# A minibinder and its interface with a DUF6922 protein

The target, a DUF6922 domain-containing protein from Actinomycetota: MKSDSIRAKAIGAGMVPKTIPAGLQPILWSKSIHNIDIKKDKIYIIHQVLSYGSMDDIRLLSRLYSRDEIISIFKNYPKRIYTRPVFLYLRDFLLKIGPVLDEKDYVKNIARPSK

The starting binder, 66 residues long: NMSKKEKKIDKKMDKLYEKYKMLYLLFNGIDPDNVSEEIEKKLEKLREKFDKEGYKDFEEEVKKEQ

Here is the predicted structure of the unmutated complex.
């Protein structure tokens, strides 16, 4: 019998699951997991897991998408769904993007100036 | 010696730290079961800094749960 470590290597070598595991459904509340596509819903999935995911969800996220891809989506497609401490952890300590990203584009319930 | 409110805040900060510690280890290619003393010290310093900066936001979250 092949070990789980061998299976994990195969997944990391570019094998991407065709469907999202059902265990993610609790944090993907905007769509049924049967209607979610790993490629088409990438922006939604990454933000939901980064903001609301458990440690097991974070592990799965890292198997679905590369580090560079996760950083790119977080940086270039902001969503106002984060609490401030979560955003600061991600921006400054975990993804190391830095203060170029404005918390007003990411933290929910922050008022924006009217234009 | 810690109040009930302070314990709730500490629990929220602990949960956040543990989740994003895992992300940090995976993004840096560090085996979670084999973390060097140097990395552990770095993570402890980052946690201390972040807890100090984020304490007020968690305090507000606990207040809103009233």
């Amino acid at each position: 019998m092949k070990s789980d470590s061998i299976r994990a290597k195969a997944i990391g070598a570019g094998m991407v699951p065709k469907t999202i595991p059902a265990g993610l459904q609790p944090i993907l509340w905007s769509k049924s997991i049967h209607n979610i596509d790993i490629k088409k819903d990438k922006i939604y999935i990454i933000h939901q897991v980064l903001s609301y995911g458990s440690m097991d969800d974070i592990r799965l996220l890292s198997r679905l998408y590369s580090r560079d891809e996760i950083i790119s989506i977080f940086k270039n497609y902001p969503k106002r769904i984060y609490t401030r401490p979560v955003f600061l952890y991600l921006r400054d300590f975990l993804l190391k993007i830095g203060p170029v990203l404005d918390e007003k584009d990411y933290v929910k319930n922050i008022a924006r100036p009217s234009k | 010696n810690m109040s009930k409110k302070e314990k709730k805040i500490d629990k929220k900060m602990d949960k956040l730290y543990e989740k994003y510690k895992m992300l940090y280890l995976l993004f840096n290619g560090i085996d979670p079961d084999n973390v060097s003393e140097e990395i552990e010290k770095k993570l402890e310093k980052l946690r201390e800094k972040f807890d100090k900066e984020g304490y007020k936001d968690f305090e507000e979250e606990v207040k809103k749960e009233q």

The target's site was largely helical, with hydrophobic side chains such as Ile58, Tyr89, Phe93 and Leu94 bordered by Arg59, Arg67 and Arg84. The binder met it with two helices. All structures and binding outcomes here are computer predictions, not measurements. Each mutant was made from the running best, initially the starting binder, and compared with it.

## The hydrophobic face of helix 1

Following p.Phe27Lys, the binder was predicted to hold the target less tightly. Binder Phe27 had packed against target Arg67, Ile70 and Leu95, with a backbone hydrogen bond to Arg67. The mutant could not be placed reliably, but lysine plausibly suited neither the greasy surface nor the nearby positive charge.

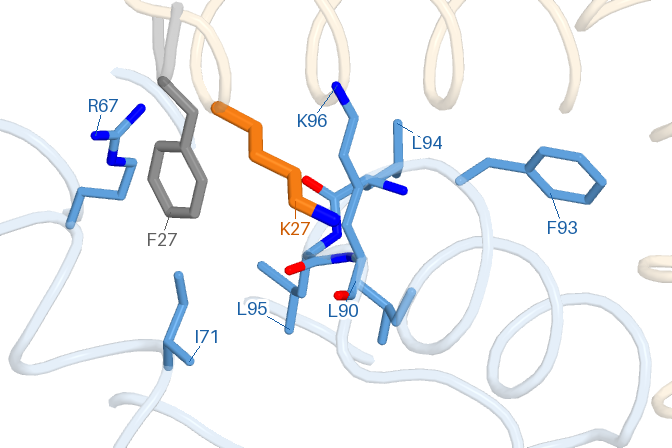
The p.Phe27Lys mutant overlaid on the earlier pose near target Arg67, Leu94 and Leu95, with the old side chain gray, the new one orange and target residues blue. The close-ups each come from a single predicted structure, whose polar contacts are dashed; the text goes by what most predictions agree on, which may be fewer bonds.

For p.Tyr20Trp, the computed effect on binding was about neutral. Binder Tyr20 had hydrogen-bonded to the backbone of target Leu50 and packed on Val86, Tyr89, Leu90 and Leu94. Tryptophan kept only Tyr89 and Leu90, so its broader ring may have compensated for what was lost. Tyrosine stayed.

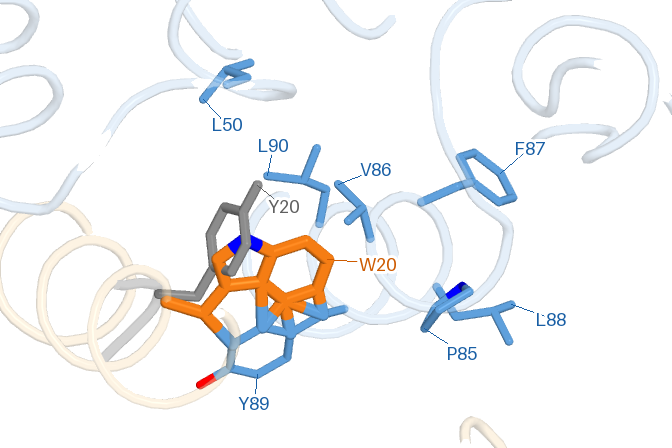
The p.Tyr20Trp mutation near target Leu50, Val86, Tyr89 and Leu90.

The model indicated that p.Phe27Arg weakened the interface. No trustworthy pose emerged to replace the ring's contacts with target Arg67, Ile70 and Leu95. As with lysine, a positive charge on this patch was a likely cause.

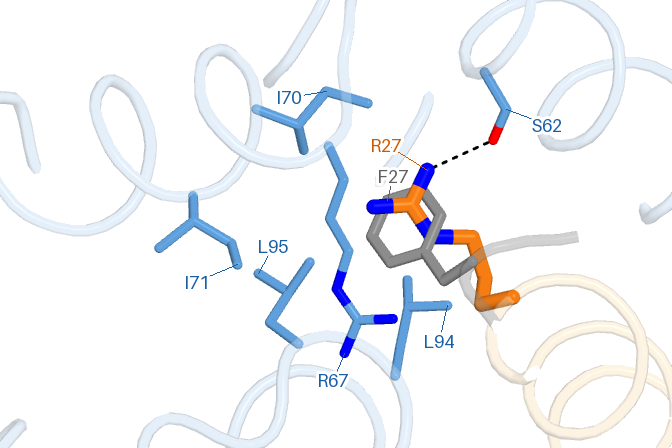
The p.Phe27Arg mutation near target Arg67, Ile70 and Leu95.

The predicted outcome of p.Phe27His with p.Glu53Tyr was a loss. Histidine offered a smaller, more polar ring than phenylalanine, while binder Glu53, on helix 2, had only grazed target Arg84. The pose was uncertain, and neither mutation could be blamed alone.

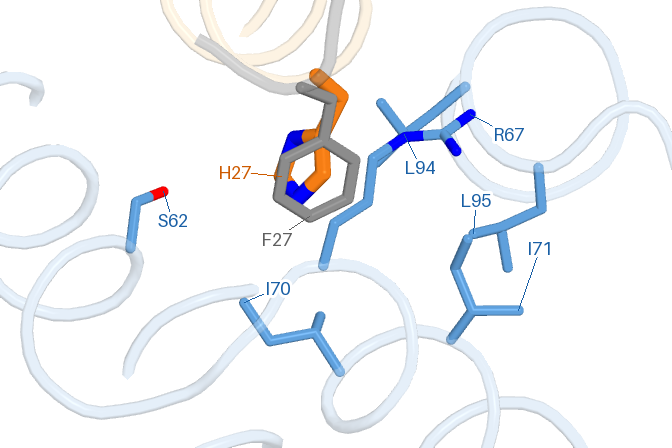
The p.Phe27His mutation near target Arg67, Ile70 and Leu95.

Relative to the running best, p.Tyr24Ile with p.Phe27Gln lowered predicted affinity. The pair removed the binder rings that had lain against target Leu94 and the neighboring Ile70 and Leu95. Lost hydrophobic cover was a reasonable explanation, though no dependable pose supported it and the mutations were not separated.

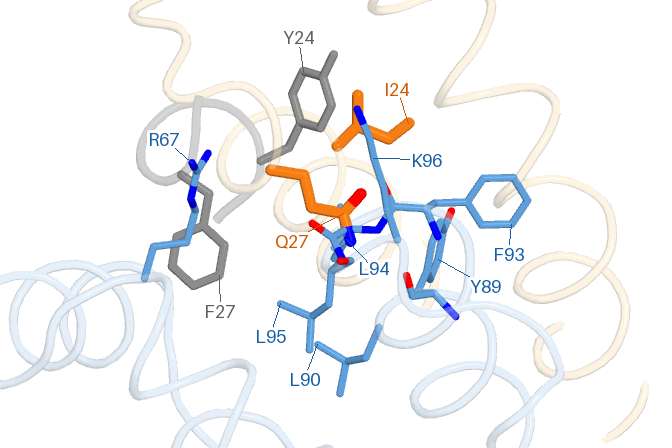
The p.Phe27Gln and p.Tyr24Ile mutant overlaid on the earlier pose near target Arg67, Leu94 and Leu95.

## Around the target's Gly53 loop and Val86

Against the running best, the mutant with p.Glu18Val and p.Lys19Ser lost on computed affinity. Binder Glu18 had only brushed target Met55, whereas Lys19 had hydrogen-bonded to the backbone of target Ser51 and Gly53 and packed on Ser54 and Ile58. Serine was probably too short to do the same, but the placement was unreliable and valine may have contributed.

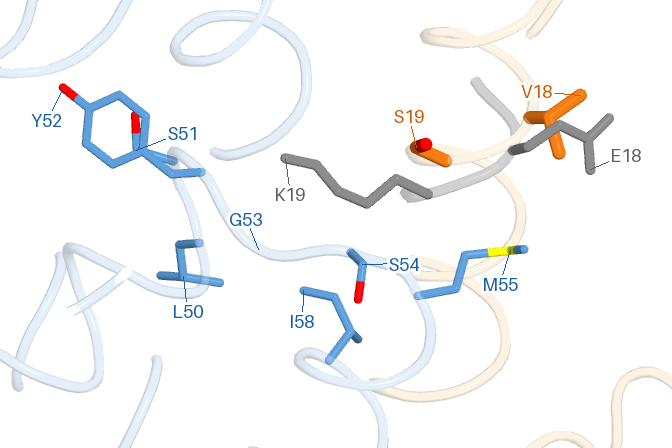
The p.Lys19Ser and p.Glu18Val mutant overlaid on the earlier pose near target Ser51, Gly53 and Met55.

After p.Leu16Phe, the binder was expected to bind about as tightly as before. Phenylalanine rested on target Val86 just as leucine had, and binder Lys19 gained a hydrogen bond to the backbone of target Val49. Neither brought a clear benefit, so leucine remained.

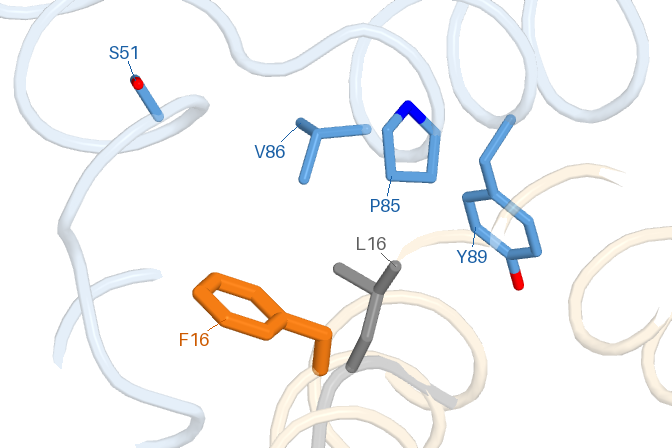
The p.Leu16Phe mutation near target Pro85, Val86 and Tyr89.

The modelled effect of p.Lys19Tyr on binding was unfavorable, and the mutant's position on the target was left in doubt. Lysine's flexible chain ends in an ammonium group that can donate hydrogen bonds to several backbone carbonyls. A rigid tyrosine presumably could not reproduce that fit at target Ser51 and Gly53.

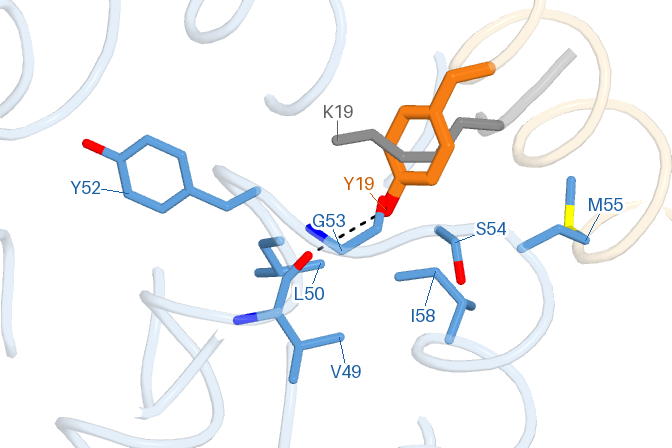
The p.Lys19Tyr mutation near target Gly53, Ser54 and Ile58.

In the model, p.Leu16Tyr left the strength of the interface essentially intact. Tyrosine again packed on target Val86, and its hydroxyl found no partner. This position seemed to accept any of these bulky side chains without rewarding a ring, and the starting binder remained the running best.

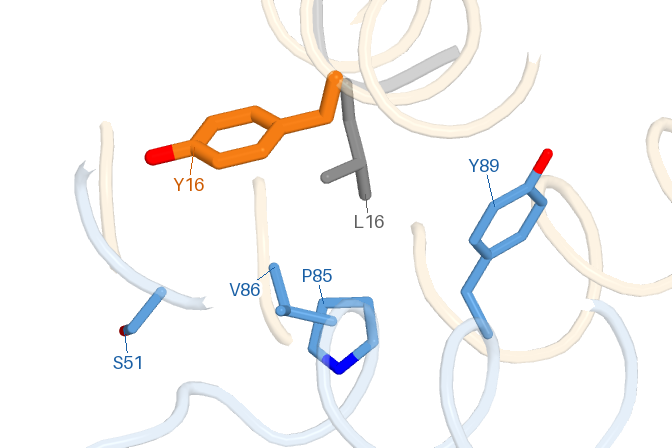
The p.Leu16Tyr mutation near target Pro85, Val86 and Tyr89.

## The target helix from Met55 to Ser62

For engagement of the target, p.Leu26Lys was a predicted loss. Binder Leu26 had packed on target Arg59, whose side chain has a nonpolar stem beneath its charged tip. Lysine might have been repelled there, though the mutant had no reliable pose to inspect.

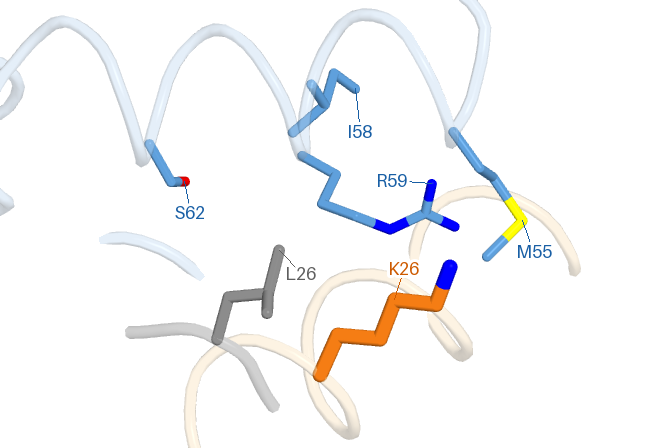
The p.Leu26Lys mutation near target Ile58, Arg59 and Ser62.

With the running best as the baseline, p.Leu26Asp lowered computed affinity. Aspartate could in principle have paired with target Arg59, yet no convincing complex formed. Since both charges fared poorly, the loss of leucine's nonpolar packing was a better explanation than repulsion alone.

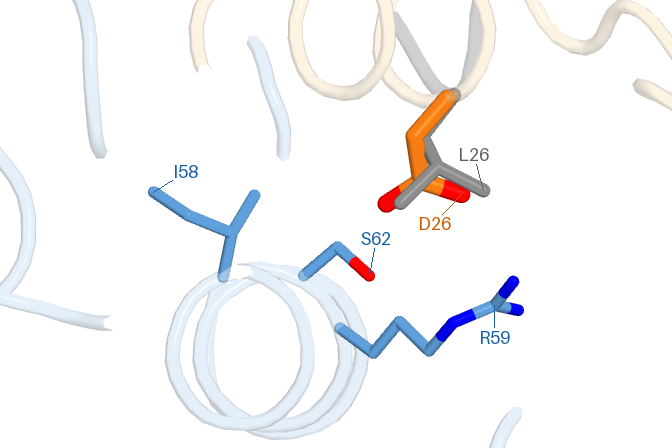
The p.Leu26Asp mutant overlaid on the earlier pose near target Ile58, Arg59 and Ser62.

The mutant carrying p.Leu23His and p.Asn28Gln fell behind the running best on predicted affinity. Binder Leu23 had bridged target Ile58 and Leu94, while Asn28 had made only glancing contact with target Arg67. A polar ring between hydrophobic residues was the likelier problem, but the paired mutations and doubtful pose left that unproven.

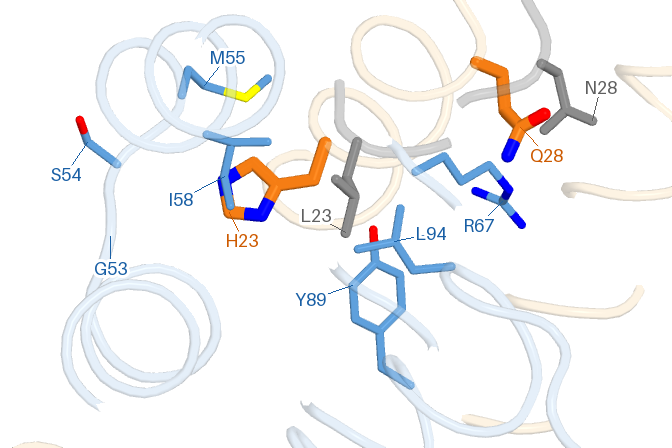
The p.Leu23His and p.Asn28Gln mutations near target Ile58, Arg67 and Leu94.

Following p.Met22Tyr, the binder was predicted to bind far more tightly. Binder Met22 had packed on target Met55 and Arg59. Tyrosine kept both, reached Ile58 and hydrogen-bonded to Arg59. A flat ring with a polar tip apparently suited this mix of hydrophobic and charged surface, and the mutant became the running best.

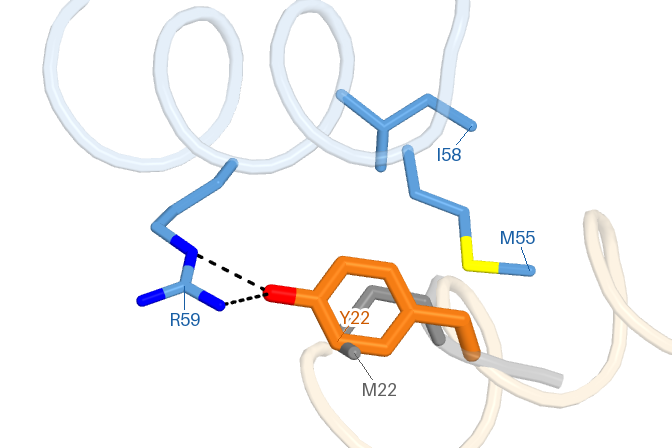
The p.Met22Tyr mutation near target Met55, Ile58 and Arg59.

## Around the target's Tyr89, Phe93 and Leu94

The computed effect of p.Tyr17Val on binding was strongly unfavorable. In the running best, binder Tyr17 had packed on target Tyr89, and with valine the complex could no longer be modelled with confidence. Valine is short and a poorer helix former, so either lost reach or a less stable helix could have been responsible.

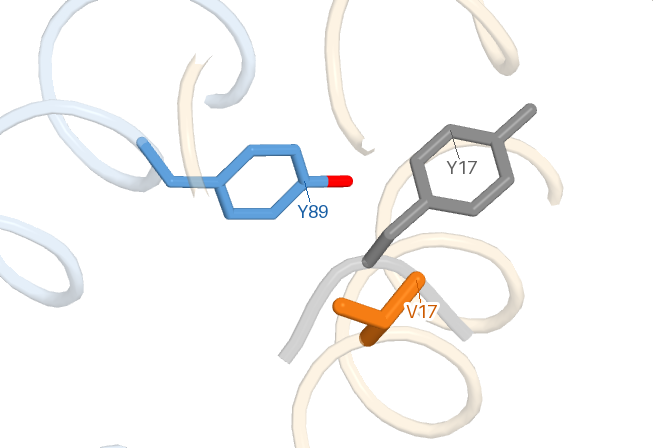
The p.Tyr17Val mutation near target Tyr89.

According to the model, p.Phe50Gln strengthened the interface. Binder Phe50, on helix 2, had by then been packing on target Leu88, Tyr89, Asp92 and Phe93, and glutamine kept only Tyr89 and Phe93. Elsewhere, binder Tyr17 gained contact with target Phe93, while binder Lys42 came near the like-charged target Lys96. These contacts did not readily explain the gain, though a slimmer side chain may have let its neighbors settle. The mutation was carried forward.

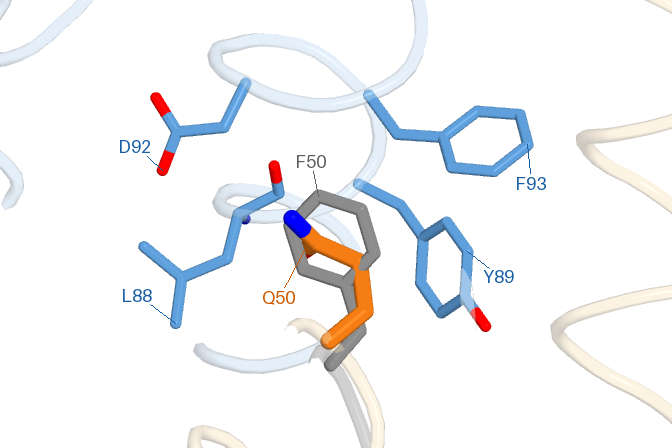
The p.Phe50Gln mutation near target Leu88, Tyr89, Asp92 and Phe93.

The predicted outcome of p.Phe27Trp with p.Leu46Glu was an improvement. Tryptophan covered target Arg67, Ile70, Ile71 and Leu94, as phenylalanine had in the running best, though the backbone hydrogen bond to Arg67 disappeared. Glutamate retained leucine's packing on target Phe93 and added a salt bridge to target Lys96.

Nearby, binder Lys19 gained packing on target Ser54 and Met55 but lost its hydrogen bond to Ser51. Binder Tyr20 reached target Phe93, while binder Leu16 and Tyr17 left target Pro85 and Tyr89, respectively. The larger ring, the charge pair or both could have helped, and both mutations entered the running best.

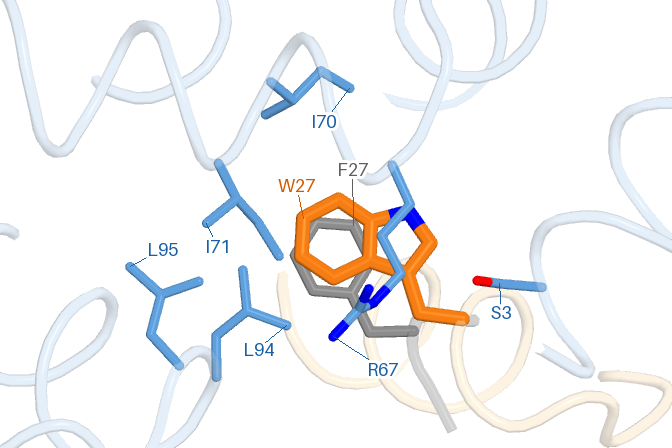
The p.Phe27Trp mutation near target Arg67, Ile70, Ile71 and Leu94.

## The surface around the target's Arg59

Measured only in the model, p.Tyr22Trp kept affinity near that of the running best. Binder Tyr22 had at this point packed on target Met55 and Arg59, without its earlier hydrogen bond. Tryptophan also reached Ile58 and Ser62, and binder Lys21 gained contact with target Phe93. The tie suggested that aromatic packing mattered more here than the hydroxyl, and tyrosine was kept.

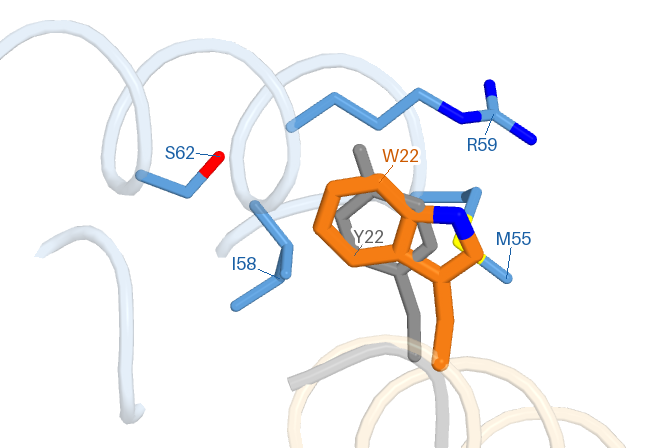
The p.Tyr22Trp mutation near target Met55, Ile58, Arg59 and Ser62.

## The whole interface

The best design overall carried p.Met22Tyr, p.Phe27Trp, p.Leu46Glu and p.Phe50Gln. Its interface was modelled with confidence, and it was predicted to bind far better than the starting binder.

Its sequence: NMSKKEKKIDKKMDKLYEKYKYLYLLWNGIDPDNVSEEIEKKLEKEREKQDKEGYKDFEEEVKKEQ

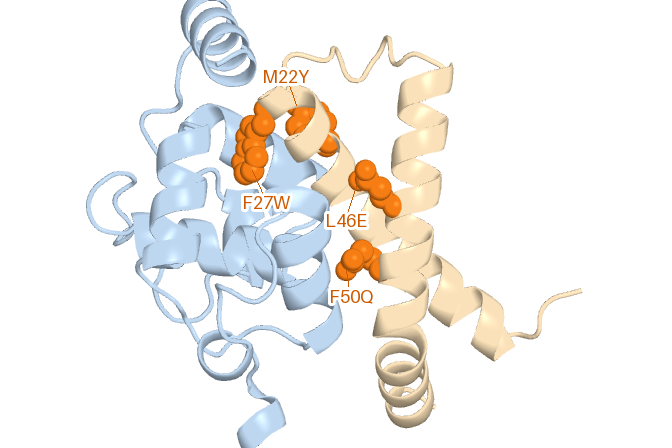
The final complex, with the target pale blue, the binder pale orange and side chains that differ from the start shown as orange spheres.

On binder helix 1, the predictions favored an aromatic ring at position 22, against target Met55 and Arg59, and a large hydrophobic ring at 27, against target Ile70, Ile71 and Leu94. They supported keeping binder Lys19 at the target's Gly53 loop, Tyr17 by target Tyr89 and Phe93, and leucines at binder positions 23 and 26, although 23 was changed only as part of a pair. Binder position 16 accepted leucine, phenylalanine or tyrosine, and position 20 accepted tyrosine or tryptophan.

On binder helix 2, the predictions favored glutamine over phenylalanine at position 50. Glu46, facing target Lys96, was favored in combination with Trp27. Binder Glu53 and Asp57 formed salt bridges with target Arg84 in the final model, though their individual value was not established.

The changes to avoid, by these predictions, were positive or small polar side chains at binder position 27, a charge of either sign at 26, valine at 17, and replacement of Lys19.